Side-chain choices in a minibinder for a DUF1330 protein

The target was a DUF1330 domain-containing protein from Eubacteriales. Its binding site was a largely hydrophobic surface of beta strands, bordered by charged residues, loops and the C-terminal end of the chain.

Target sequence: MACYFCVDVYFNKDNERNEYDEYIAMVKPIVEAYGGKYLVRSENVMALSESRTPNRVILIRFPNKEALDKCFGSNEYISIMHKRTSTVDARAVVINEEIL

Starting binder, 81 residues: MSEERKERIRELEEIIAELEELRRKLFDRHNKARNELANNPNLSEKERERLISILWSTIGQMVHVERYLGVARRELKRLRS

This is the structural model for those sequences.
């Protein structure tokens, strides 16, 4: 049973992209250390509705909810979190297969 | 076609199959909640609120899954062309 971390990313024209690019490079090994696997990471996103379309979508599979929580609650992740929160608008949803 | 391209095609096929299975599970959970709401006259207010929450959350989750399927399927089509 898996737990999916689903992220819609909206880029801000006024924000510096270098720091977000650093975050993306640094976060991947952290995610993988907690058993996460990137299934989708793409800027080739098509609109499904009249709502604003994300600039990037990310899907990460974790082995369970505990692994996801440990990853994003870890000191490693928290130390770099500001590189994301200060640069882009990222909106996340969790799909926990265990409760389906 | 290169070995890298062939391997990426196989990876995308696996991702698509996994996402299709996740969609089926979400659809089943959605339908189970909808059927319980429609057919159970003895639901408490709290039970009804929980089932309604499941309806809306599964709708949102299926929208995400459809978006990921779209991305994966478009990439797969490009690599096969």
């Amino acid at each position: 049973m898996a737990c999916y971390f689903c992220v819609d990313v909206y880029f801000n024209k006024d924000n510096e992209r270098n720091e977000y690019d650093e975050y993306i490079a640094m976060v991947k090994p952290i995610v993988e250390a907690y058993g996460g696997k990137y299934l989708v990471r793409s800027e080739n996103v098509m609109a499904l509705s009249e709502s604003r379309t994300p600039n990037r979508v990310i899907l990460i599979r974790f082995p369970n909810k505990e692994a996801l929580d440990k990853c994003f609650g870890s000191n490693e992740y928290i130390s770099i979190m500001h590189k994301r929160t200060s640069t882009v608008d990222a909106r996340a949803v969790v799909i926990n297969e265990e409760i389906l | 076609m290169s070995e890298e391209r062939k391997e990426r095609i196989r990876e995308l096929e696996e991702i698509i199959a996994e996402l299709e299975e996740l969609r089926r599970k979400l659809f089943d959970r959605h339908n189970k909640a909808r059927n319980e709401l429609a057919n159970n006259p003895n639901l408490s207010e709290k039970e009804r609120e929980r089932l309604i929450s499941i309806l809306w959350s599964t709708i949102g989750q299926m929208v995400h899954v459809e978006r990921y399927l779209g991305v994966a399927r478009r990439e797969l089509k490009r690599l096969r062309s």

All structures and binding effects described here were predicted by computation, and none was measured.

The binder laid two helices across the site. Helix 1 presented I15, E18, L22, K25, L26 and R29, while helix 2 presented Q61, H64, R67, Y68, V71 and R74. Each step made one mutation in the best design so far and was judged against that design.

The first step, E18->D, decreased predicted affinity. The binder's glutamate had rested against target Y4 and R61, with a hydrogen bond to the tyrosine and a salt bridge to the arginine. The variant could not be placed reliably. Aspartate keeps the charge but is one methylene shorter, so it may have lacked the reach.

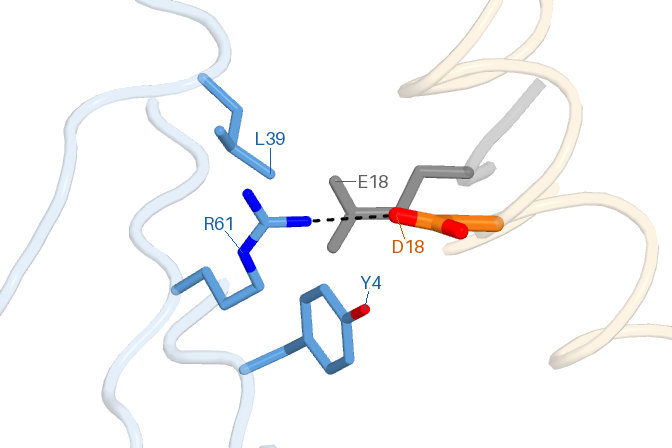
E18->D, with the old side chain in gray, the new one in orange and target Y4, L39 and R61 in blue. These views use one predicted model apiece and draw its polar contacts as dashes; some don't hold up in repeat predictions, and the text doesn't count them.

With I15->Y, the design scored far below the start. This helix 1 isoleucine had made a hydrophobic contact with target L39. No dependable binding arrangement emerged for the tyrosine variant, perhaps because the ring was too bulky for that space.

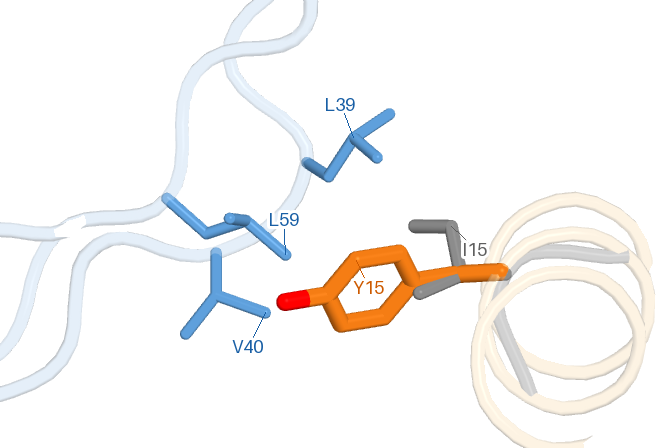
I15->Y overlaid on the earlier design's pose, near target L39, V40 and L59.

The E18->H variant was predicted to bind worse, and its position on the target was uncertain. Histidine has no negative charge to pair with target R61. Together with the aspartate result, this suggested that both the charge and the length of glutamate mattered.

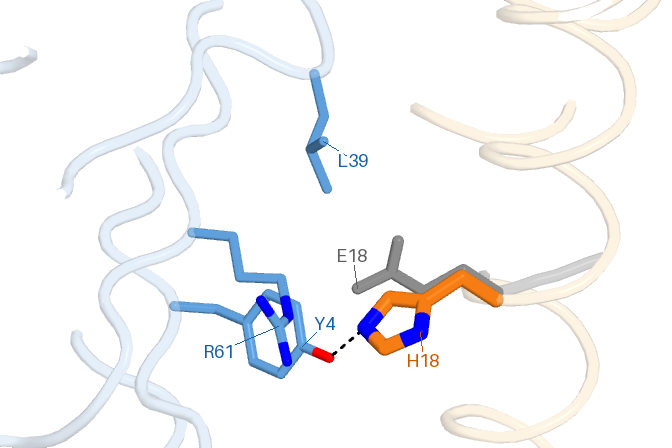
E18->H beside target Y4, L39 and R61.

On helix 2, Q61->Y improved the modelled interface. Glutamine had touched target I95 and hydrogen-bonded to the backbone of V94. Tyrosine did both and also lay against V93, so wider coverage of the hydrophobic strand probably explained the gain. Binder L22 lost contact with target I95, and binder K25 with target L100, but Y61 was carried forward.

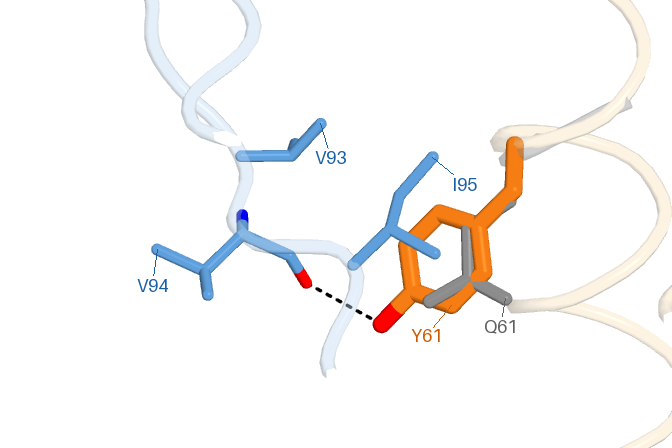
Q61->Y with target V93, V94 and I95.

Predicted affinity decreased with H64->N. The histidine on helix 2 had sat against target C6 and V93, whereas asparagine only grazed V93, and binder R67 also lost a contact with target L48. A small polar amide seemed a poor substitute for a ring over this nonpolar patch.

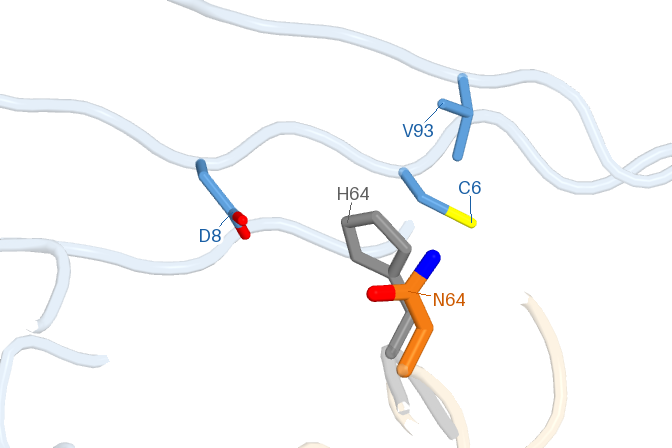
H64->N near target C6, D8 and V93.

The modelled interface deteriorated sharply after E11->F, leaving no trustworthy placement of the binder. The glutamate on helix 1 had only brushed target K37, so direct contact did not explain the size of the effect. Attraction between the opposite charges may have contributed.

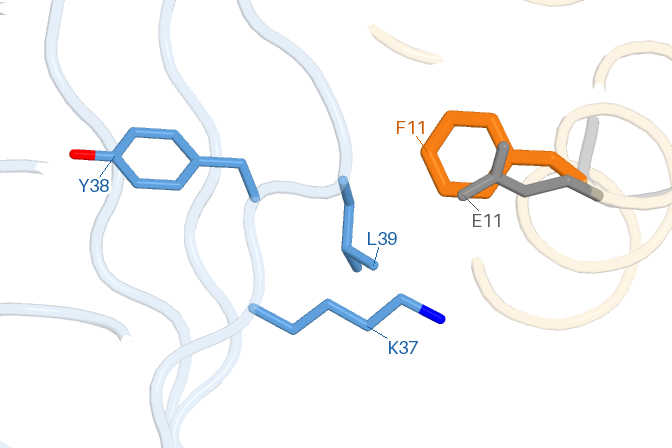
E11->F superimposed on the earlier design's pose, with target K37, Y38 and L39.

The mutation K32->R increased predicted affinity and was kept. Lysine at this helix 1 position had made no lasting contact, but arginine hydrogen-bonded to the backbone of target L100. Its longer reach and multiple hydrogen-bond donors probably suited the end of the target chain. Meanwhile, binder Y61 lost its hydrogen bond to target V94.

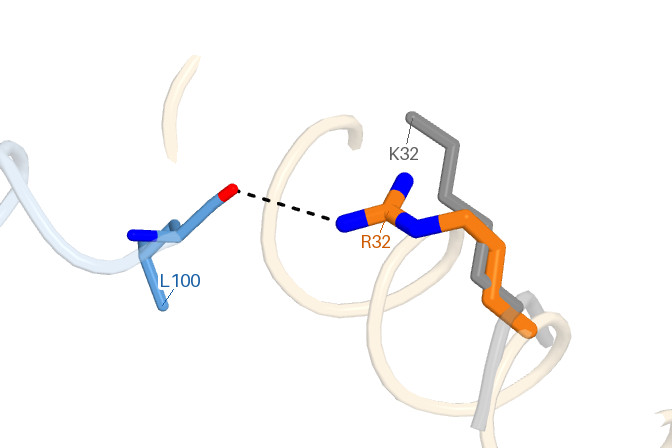
K32->R and target L100.

The L22->T variant was predicted to bind far worse. Leucine on helix 1 had leaned against the ring of target Y4, and with threonine no clear binding mode was found. Threonine is shorter, more polar and less favorable in a helix, any of which could have weakened that packing.

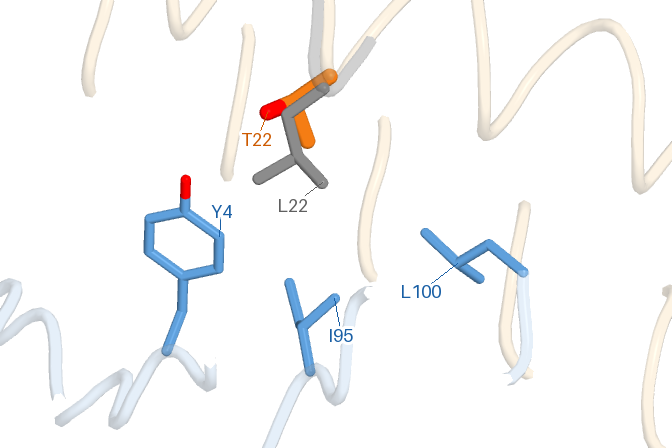
L22->T laid onto the earlier design's pose, beside target Y4, I95 and L100.

Next, Y68->V scored far below the best design so far. The helix 2 tyrosine had nestled among target C6, V40, V57, I58 and L59 and hydrogen-bonded to the I58 backbone. Valine still met V40, V57 and L59 but lost C6, I58 and the hydrogen bond. Hydrophobic character alone was apparently not enough without tyrosine's reach and hydroxyl group.

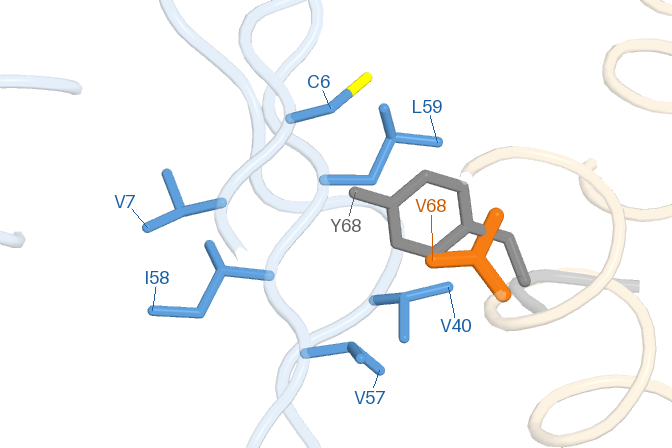
Y68->V among target C6, V7, V40, V57, I58 and L59.

With A72->L, the binder was predicted to bind better. The alanine on helix 2 had no persistent partner, while leucine reached target V40, which binder V71 then ceased to touch. The longer side chain probably covered this hydrophobic spot more effectively. L72 joined Y61 and R32 in the best design so far.

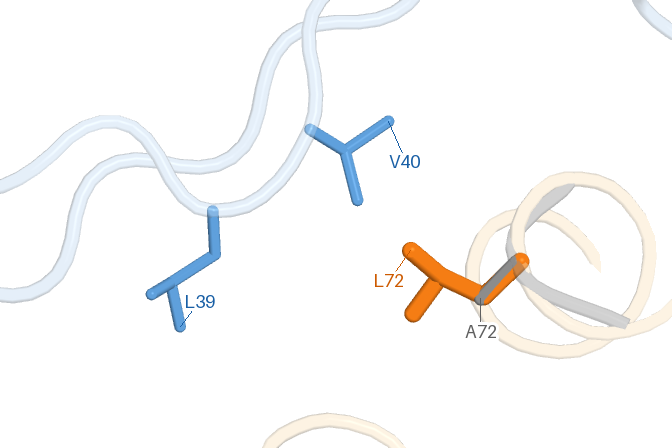
A72->L next to target L39 and V40.

R67->Y decreased predicted affinity. Arginine on helix 2 had formed a salt bridge with target D8 and touched L48 and P54. Tyrosine contacted target V45, A47, L48, R52 and P54 and hydrogen-bonded to the backbones of L48 and R52. These additions apparently did not repay the loss of the D8 interaction and of the hydrogen bond from binder R29 to target I99.

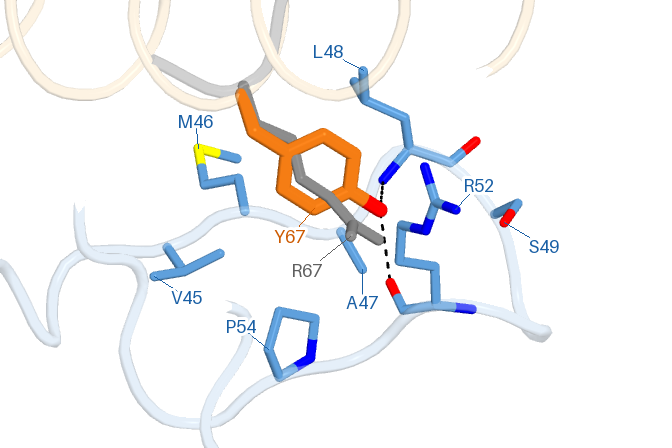
R67->Y with target V45, M46, A47, L48, S49, R52 and P54.

After L22->W, the modelled interface deteriorated greatly. Tryptophan kept leucine's contact with target Y4 and added I95 and L100. Binder R29 shifted its packing from target L100 to I99, while binder K25 and Y61 stopped packing against target E97 and V93, respectively. The large ring may have won its contacts by unsettling others.

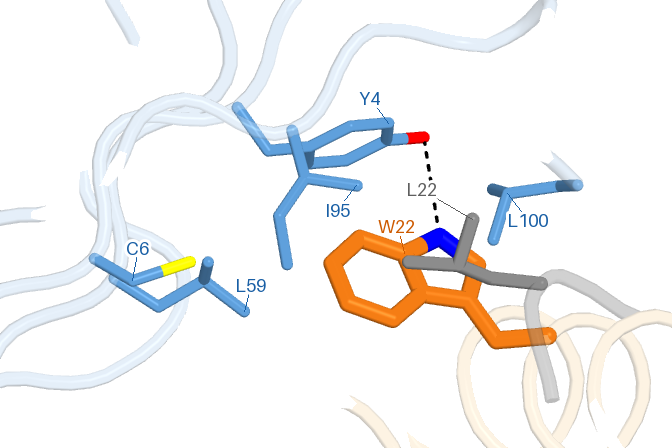
L22->W amid target Y4, C6, L59, I95 and L100.

The charge reversal K25->E caused a large decrease in predicted affinity. The helix 1 lysine had lain along target E97 and formed a salt bridge with it. The variant had no reliable bound position, plausibly because an attractive pair had become a repulsive one.

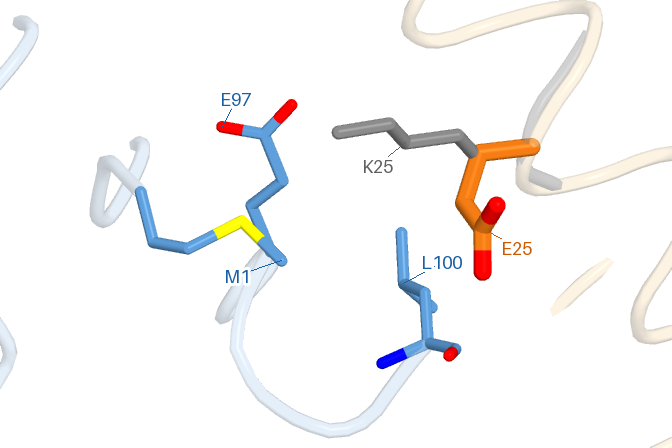
K25->E overlaid on the earlier design's pose, near target M1, E97 and L100.

R67->Q scored about level with the best design so far, and arginine was retained. Glutamine replaced the salt bridge to target D8 with a hydrogen bond and touched target V45, L48 and V57, while binder V71 lost contact with target S42. Set beside the tyrosine result, this suggested that a polar link to D8 mattered more than a positive charge.

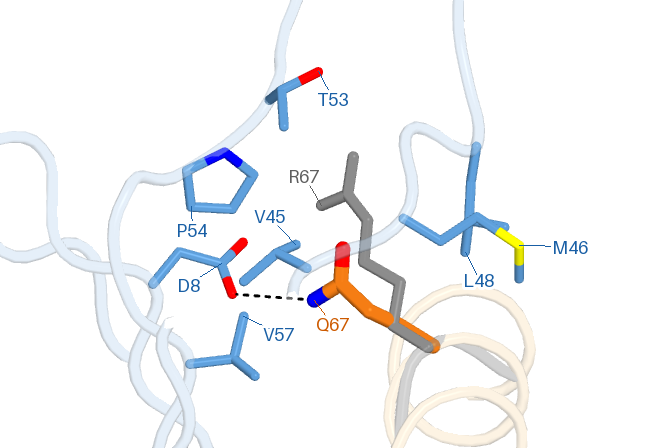
R67->Q with target D8, V45, M46, L48, T53, P54 and V57.

The K25->F variant was predicted to bind much worse and could not be positioned with confidence. Phenylalanine offers packing surface but cannot form lysine's salt bridge with target E97. Since a neutral residue also fared badly, the missing ion pair was a likelier common cause than repulsion alone.

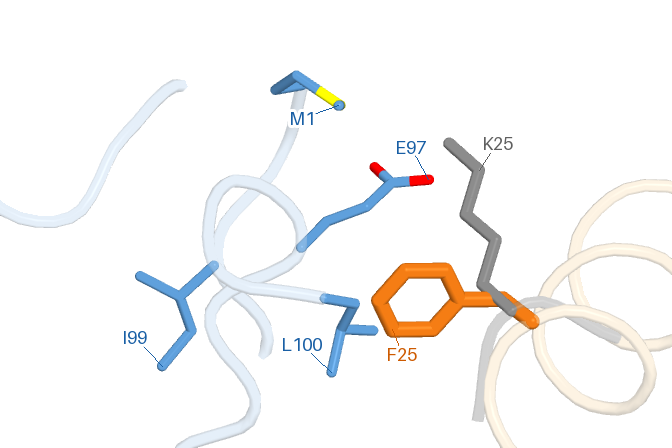
K25->F superimposed on the earlier design's pose, beside target M1, E97, I99 and L100.

The modelled interface deteriorated with V71->L. Valine on helix 2 had touched target S42 in a strand, whereas leucine met N44 in the adjoining loop. Extra hydrophobic bulk may have been ill suited to that polar edge, although the contacts gave no firm explanation.

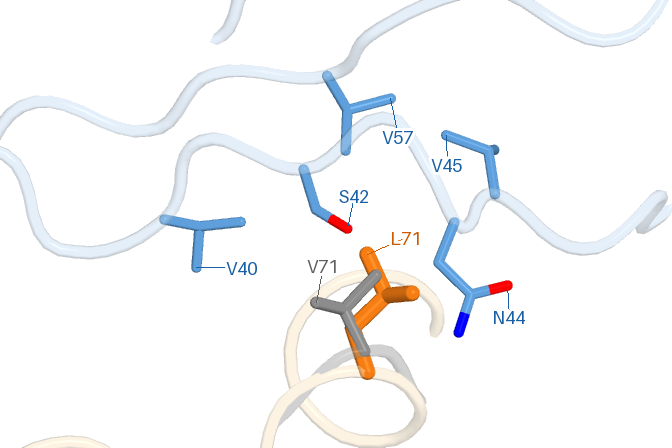
V71->L near target V40, S42, N44, V45 and V57.

Y68->A scored below the best design so far. Alanine only skimmed target V40 and L59, giving up tyrosine's broad packing and its hydrogen bond to I58. Binder H64 gained a contact with target D8, and binder V71 with target V40. These may have softened the loss relative to valine, though the two mutations were made in different backgrounds.

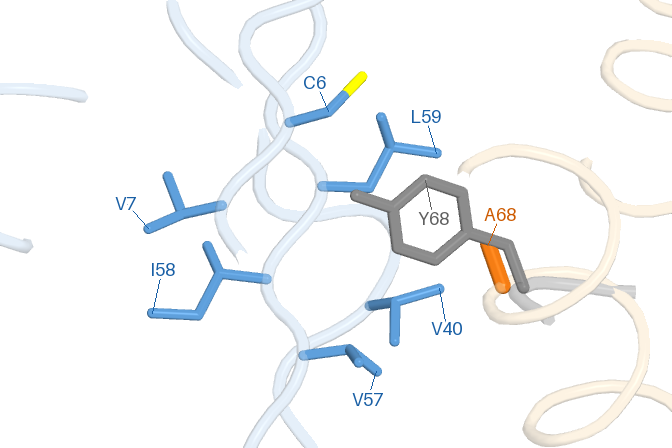
Y68->A among target C6, V7, V40, V57, I58 and L59.

The best design overall carried K32->R + Q61->Y + A72->L. It scored far above the start, and its interface was predicted with confidence. In that model, binder E11 formed a salt bridge with target K37, and binder L19 touched target L59. The hydrogen bond from R32 to target L100 was no longer evident, so the reason for that mutation's benefit remained tentative.

Final sequence: MSEERKERIRELEEIIAELEELRRKLFDRHNRARNELANNPNLSEKERERLISILWSTIGYMVHVERYLGVLRRELKRLRS

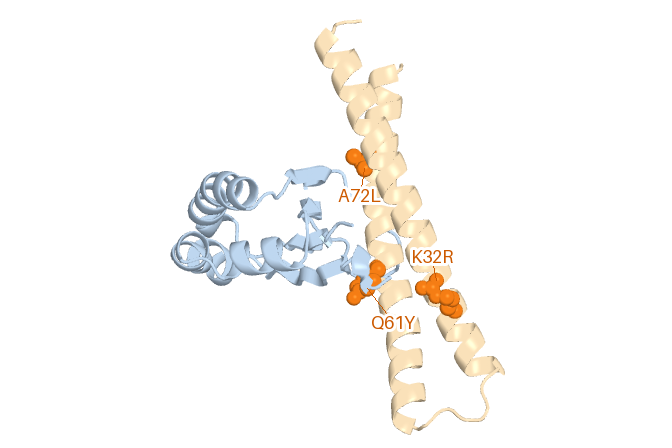
The whole final complex, with the target in pale blue, the binder in pale orange and the side chains that differ from the start as orange spheres.

For this target, the predictions favored rings on helix 2 covering the hydrophobic strands: Y68 reaching the backbone of target I58, H64 over target C6 and V93, and Y61 over target V93 and I95. Around them, they favored aliphatic side chains of matching size, with I15, L22, V71 and L72 meeting target L39, Y4, S42 and V40, respectively. At the rim, they favored complementary charges, pairing binder E11, E18 and K25 with target K37, R61 and E97. Arginine was preferred to lysine at position 32, and either arginine or glutamine served at 67 opposite target D8.

The predictions disfavored shrinking the rings at 64 and 68, adding bulk at 15, 22 or 71, placing a small polar residue at 22, and shortening E18 or removing the charge at 11, 18 or 25. Extra contacts brought no predicted benefit at 22 or 67 when a large aromatic side chain gained them at the expense of existing interactions.